The target is nucleoside 2-deoxyribosyltransferase.

Target sequence: MKVFLGGTINGSLWRDEVIDNISIDYFNPIVSEWNSEAVVNEEHEKKVCDYLLFVITPLMDGVYSIAEAADSSNKCPERTLLCVLGEDGGKVWSESQLNSLNQFKRLVEDNGAMVFDDLDGVIEFLNNLD

Starting binder: SKRAWAEMLLFLLAPFASDLSEDEVRERFKNADNPEDALKEIMKEAGISDEDIDEIFKLLDEIFDDVDD

Modelled complex:
């Protein structure tokens, strides 16, 4: 079993928390230099990982990770895990952002993806696959 | 419908790309020729670079291609 670790970057520690607590293999797409080899490797790992995890936190810069999770929920809903955190590093969502995220969770869940509200739930799910 | 799903996604992205209120976003989407143009305009007004907008819409265009299957 292998999980793709997509989602918020921008100094968030969520990947460290997940990596430290799961018993399965993972792919971390974060690289020191973004180049054509990194793009090819990420595309490959999205195809071969058993699950695609997208963790969205208030440290998100821009909208790319939301679009990625939406795309994954369309292409392979049964492999897609969405986790939206309410707080990260003291930062929280605005009211309009939170309303949008609540609708977004429903949007991907209607496609058949799994939605989580904390990392403990995701970690437990991934550790019970074997 | 799957097209309606994809159009809702574009609407839901606006609060992360601008300071507009929900009512202002709804009015922009209502008055636009299509929801893709509404979101692009919102992003441009918020100062998001043309390069960043293009990268985001490469992915969103894939979503629309998939739902139109």

All structures and binding outcomes here are computed, not measured.

Round 1 mutates the binder's phenylalanine 16 to tyrosine and aspartate 66 to asparagine. Owing to these mutations, the predicted complex weakens sharply. Phe16 sits in a largely hydrophobic target pocket that includes Met60, Ile66 and Leu101, while binder Asp66 lies near the like-charged target Asp71. Burying a hydroxyl may outweigh any relief of repulsion, but the variant cannot be placed reliably. The starting design remains the template, the best so far.

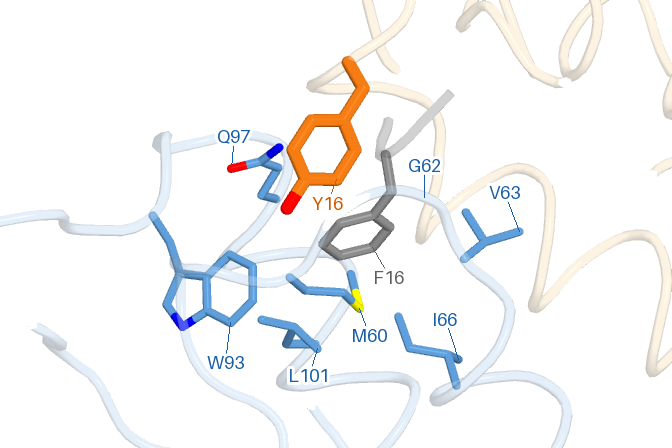
Phenylalanine 16 (gray) to tyrosine (orange), overlaid on the template's pose, with target Met60, Ile66 and Trp93 (blue). Each close-up shows one of several predicted models, with close polar atoms joined by dashes; the text counts only contacts that most of the models share.

In round 2, leucine 9 to asparagine with valine 67 to alanine likely disfavors complex formation strongly. Binder Leu9 rests against target Ala70 and Phe104, whereas Val67 only grazes target Asn74. No dependable binding mode emerges, plausibly because a polar amide suits that nonpolar patch poorly.

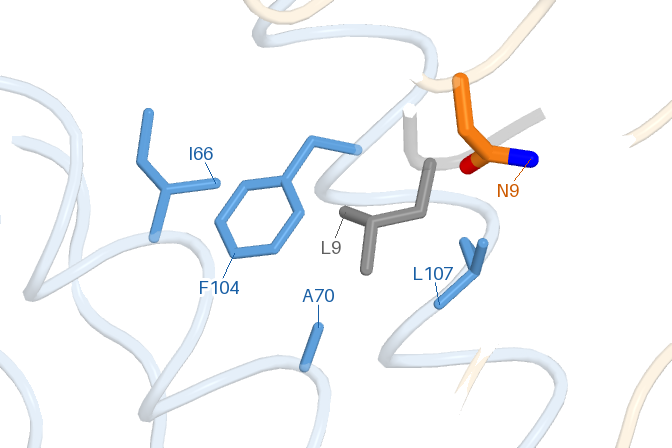
Leucine 9 to asparagine, with target Ala70, Phe104 and Leu107.

Round 3's variant, phenylalanine 16 to alanine plus leucine 59 to asparagine, shows greatly reduced predicted binding. It removes both the pocket-filling ring and a leucine lying along target Tyr64, Ala67, Glu68 and Asp71. Either loss could explain why its placement becomes uncertain.

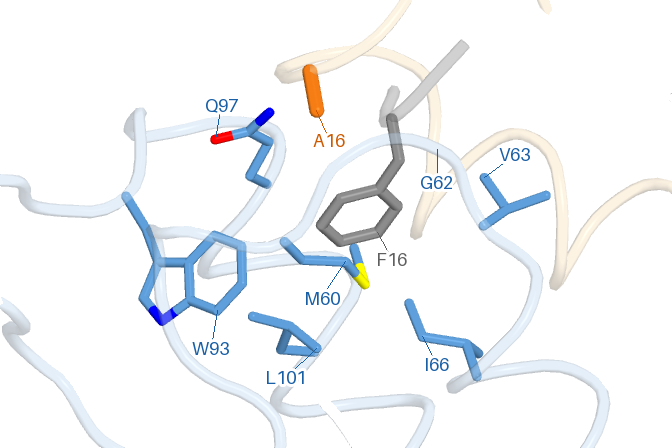
Phenylalanine 16 to alanine, overlaid on the template's pose, with target Met60, Ile66 and Leu101.

With proline 15 to serine and glutamate 62 to glutamine applied in round 4, binding is presumably maintained. Ser15 gives up proline's contact with target Gln97. Gln62 trades a salt bridge to target Lys75 for a hydrogen bond but escapes repulsion from target Asp71, so the effects may cancel. The template stays.

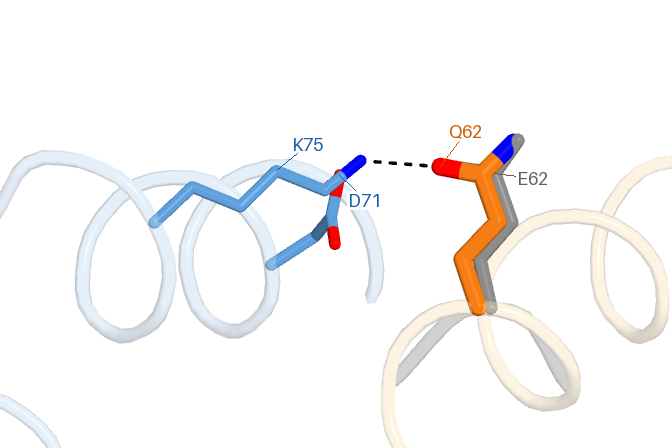
Glutamate 62 to glutamine, with target Asp71 and Lys75.

Round 5's sequence, containing leucine 12 to tyrosine and leucine 59 to asparagine, is predicted to bind far more loosely. Binder Leu12 fits against target Ser100, Gln103 and Phe104, where tyrosine may be too bulky. The variant has no credible docking, though, and Asn59 could equally be responsible.

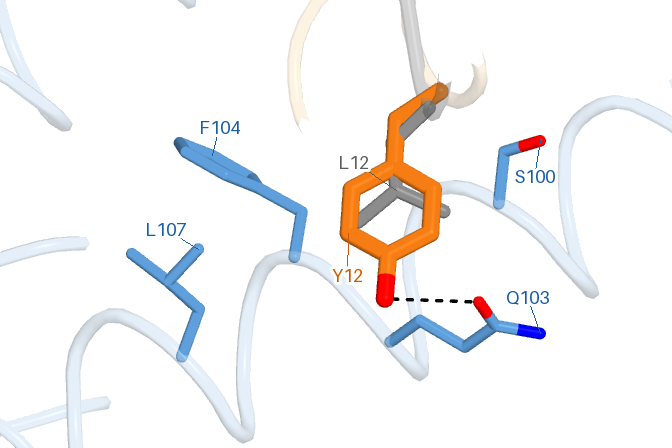
Leucine 12 to tyrosine, with target Ser100, Gln103 and Phe104.

In round 6, proline 15 to glycine seems to leave predicted affinity intact. The contact with target Gln97 disappears without a steady replacement, suggesting that proline contributes little. Glycine is not carried forward.

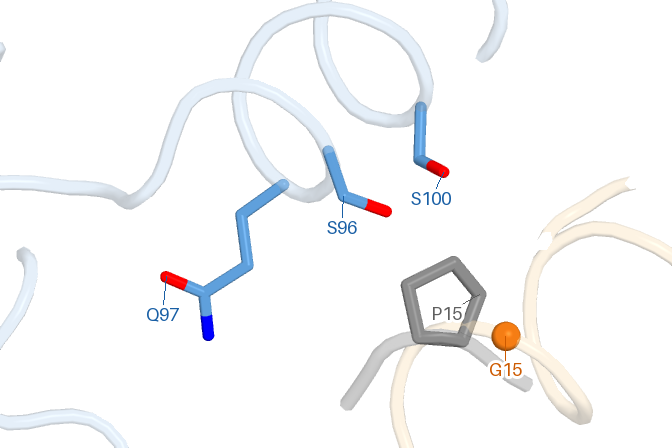
Proline 15 to glycine, with target Ser96, Gln97 and Ser100.

After leucine 12 to isoleucine in round 7, the modelled complex stays about as strong. Ile12 loses a backbone hydrogen bond to target Ser100 but still covers that residue, Gln103 and Phe104. An aliphatic group of equal size apparently suffices. The template keeps leucine.

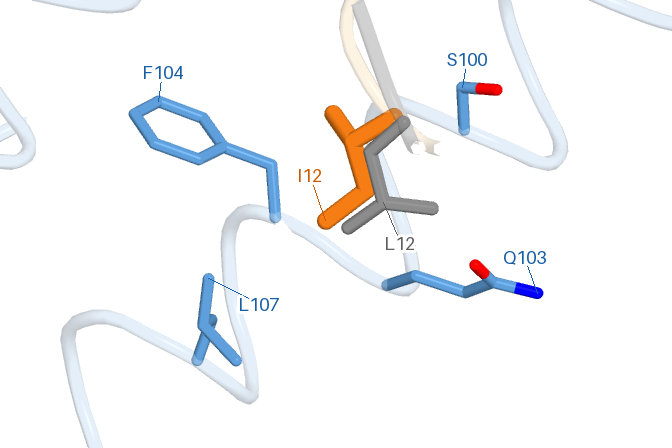
Leucine 12 to isoleucine, with target Ser100, Gln103 and Phe104.

In round 8, leucine 12 to alanine with leucine 13 to tyrosine likely disfavors complex formation severely. Alanine may leave a gap over target Phe104, while tyrosine may crowd target Val63 and Ile66, the partners of binder Leu13. The resulting arrangement is too uncertain to confirm either idea.

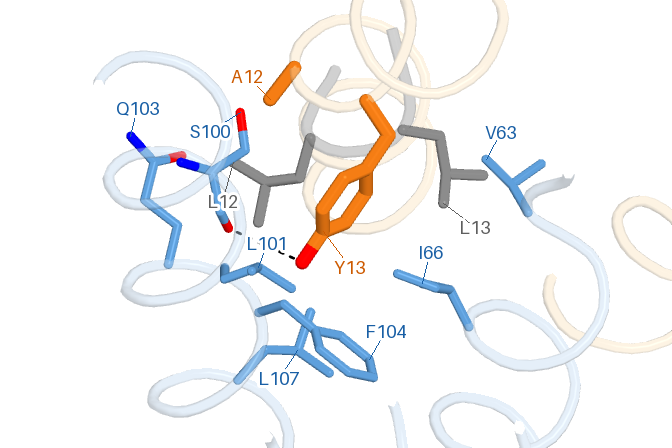
Leucine 12 to alanine and leucine 13 to tyrosine, with target Val63, Ile66 and Phe104.

The proline 15 to arginine variant of round 9 shows improved predicted binding and becomes the template. Where proline leans on target Gln97, Arg15 hydrogen-bonds to target Ser96 and Ser100. Binder Phe16 also shifts from target Val63 to Phe104. Since the serine and glycine variants bring no gain, arginine's polar reach probably matters more than removing proline from the helix.

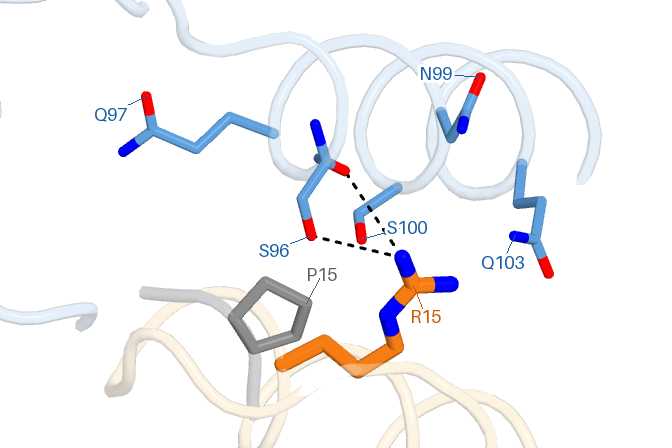
Proline 15 to arginine, with target Ser96, Gln97 and Ser100.

With leucine 12 to histidine applied in round 10, binding is expected to fall steeply. His12 hydrogen-bonds to target Ser100 and still meets Gln103, but both it and binder Phe16 lose target Phe104. A polar bond seems a poor substitute for that hydrophobic cover.

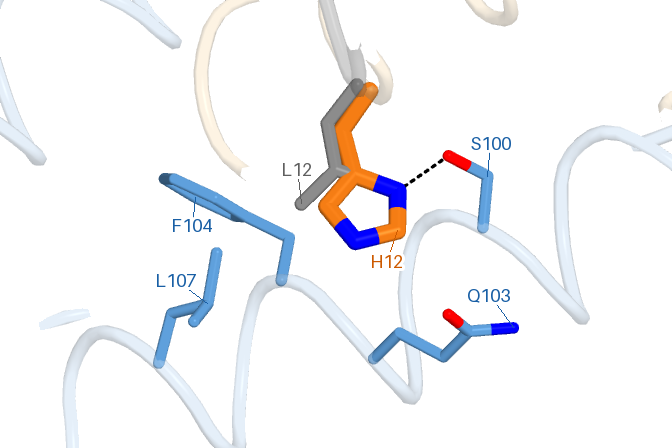
Leucine 12 to histidine, with target Ser100, Gln103 and Phe104.

Round 11's sequence, containing phenylalanine 16 to tyrosine and glutamate 62 to aspartate, is modelled as binding much more loosely. Asp62 keeps the salt bridge to target Lys75 and stays near target Asp71. Tyr16 leaves target Ser100 and Phe104 for Val63, Trp93 and Gln97. The hydroxyl is again suspect, although neither tyrosine 16 variant isolates it.

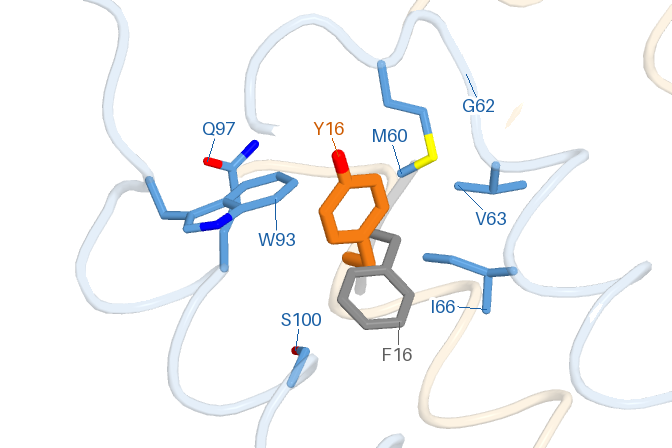
Phenylalanine 16 to tyrosine, with target Met60, Val63, Trp93 and Gln97.

In round 12, isoleucine 56 to phenylalanine seems to diminish predicted affinity greatly. The ring extends this position's contact from target Tyr64 to Val63 and Ala67 as well, yet binder Glu55 loses target Tyr64 and binder Phe16 loses target Phe104. The extra bulk may unseat the surrounding interface.

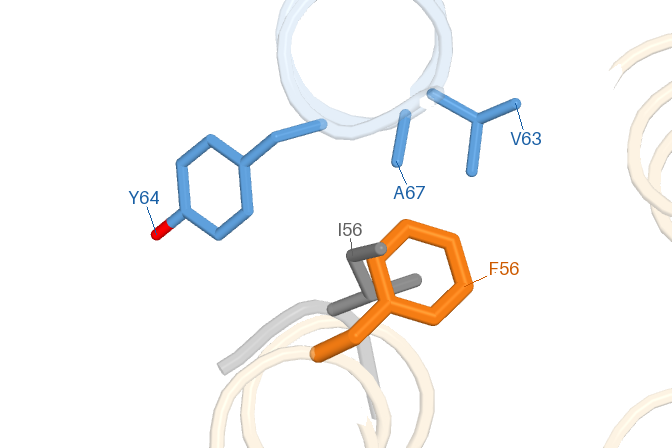
Isoleucine 56 to phenylalanine, with target Val63, Tyr64 and Ala67.

Owing to isoleucine 48 to glutamate and glutamate 55 to arginine in round 13, the predicted complex strengthens. In a binder loop, Ile48 has no lasting partner, and Glu48 just brushes target Gly62. Arg55 keeps glutamate's contact with target Tyr64 and adds Trp34, while binder Ile56 gains target Val63. Arginine's flat guanidinium group suits aromatic neighbors, but either mutation may contribute. Both enter the template.

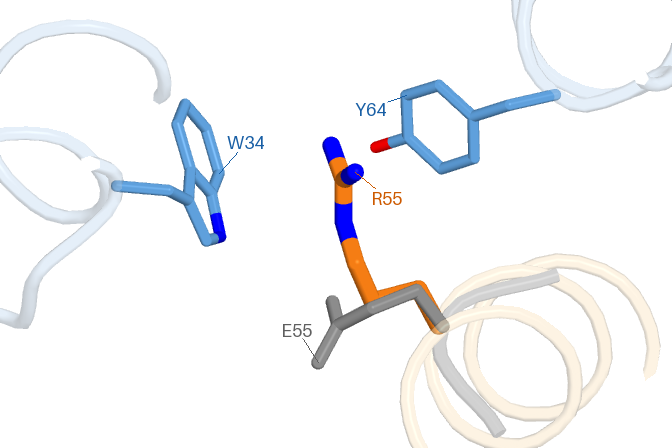
Glutamate 55 to arginine, with target Trp34 and Tyr64.

In round 14, leucine 9 to methionine likely disfavors complex formation. Met9 retains target Ala70 but exchanges Leu107 for Phe104. The contacts alone do not explain the drop; methionine's flexibility may play a part.

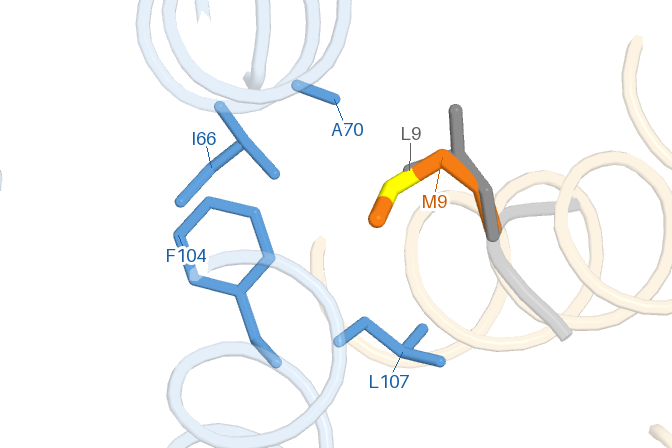
Leucine 9 to methionine, with target Ala70, Phe104 and Leu107.

Round 15's leucine 12 to valine variant shows reduced predicted binding. Val12 only skims target Ser100, Gln103 and Phe104, which leucine presses against, and binder Phe16 also loses that phenylalanine. One carbon smaller than leucine or isoleucine, valine appears too short.

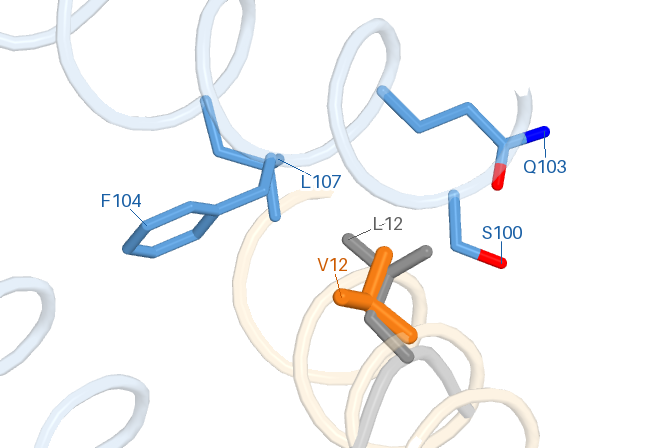
Leucine 12 to valine, with target Ser100, Gln103 and Phe104.

With leucine 9 to phenylalanine and leucine 13 to lysine applied in round 16, binding is expected to be much reduced. Binder Leu9 normally meets target Ala70 and Leu107, and binder Leu13 meets target Val63, Ile66 and Ala67. The variant finds no convincing fit, perhaps because of the larger ring, a buried charge, or both.

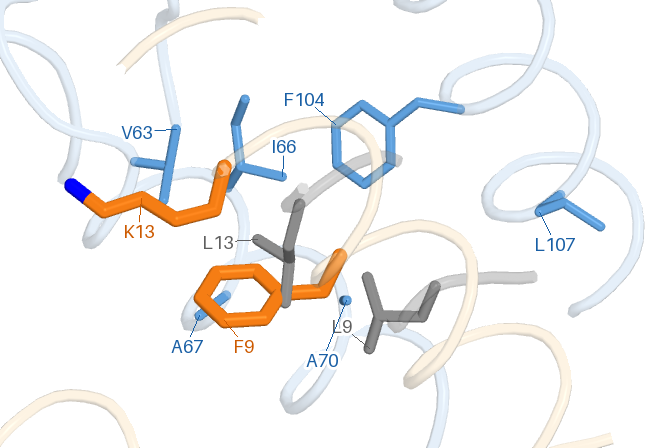
Leucine 9 to phenylalanine and leucine 13 to lysine, with target Val63, Ile66, Ala70 and Leu107.

Round 17's sequence, containing leucine 59 to isoleucine and isoleucine 63 to leucine, is predicted to bind more tightly and becomes the template. Ile59 keeps target Ala67 and trades Tyr64 and Glu68 for Asp71. Binder Leu63 leaves target Asp71 and only grazes Asn74. Elsewhere, binder Glu48 hydrogen-bonds to the backbone of target Val63, and binder Arg55 gains a salt bridge to target Glu42 and a hydrogen bond to target Tyr64. Together, the changes in branching may let the helix settle so that these polar bonds form.

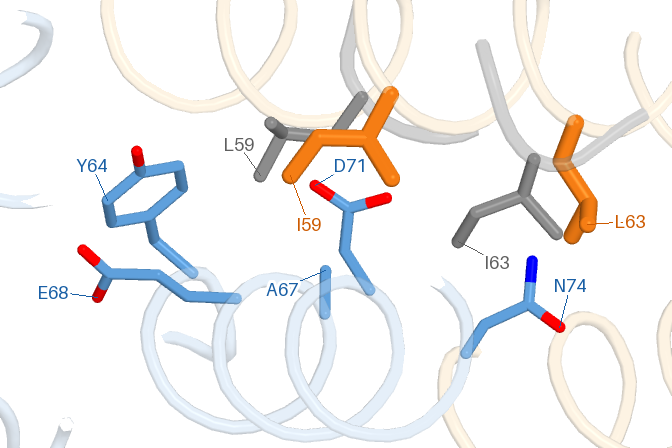
Leucine 59 to isoleucine and isoleucine 63 to leucine, with target Tyr64, Ala67, Asp71 and Asn74.

This template is the best design overall, with predicted binding far better than at the start: SKRAWAEMLLFLLARFASDLSEDEVRERFKNADNPEDALKEIMKEAGESDEDIDRIFKILDELFDDVDD

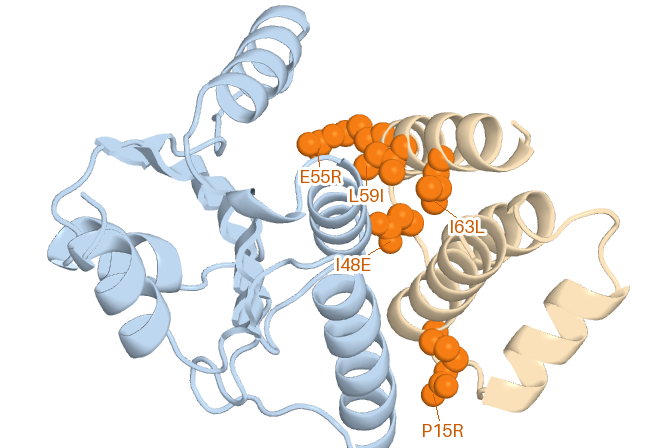
The final complex, with the target pale blue, the binder pale orange and side chains that differ from the start as orange spheres.

The predictions favor a closely fitted hydrophobic face on the binder's first helix. That means leucine at 9 and 13, leucine or isoleucine at 12 over target Phe104, and phenylalanine at 16 in the target's Met60, Ile66 and Leu101 pocket. Binder Trp5 and Met8 extend this face over target Leu107, though neither is varied. On the fourth helix, they favor isoleucine at 56 and the pairing of Ile59 with Leu63.

Around this core, they favor long polar side chains: Arg15 toward target Ser96, and Glu48 together with Arg55 toward the target's Val63 backbone, Trp34, Glu42 and Tyr64. Binder position 62 can engage target Lys75 as glutamate or glutamine. They disfavor methionine at 9, valine or histidine at 12, and phenylalanine at 56. Polar groups at 9, 13 or 59, and tyrosine or alanine at 16, also look best avoided, although that evidence comes only from paired mutations.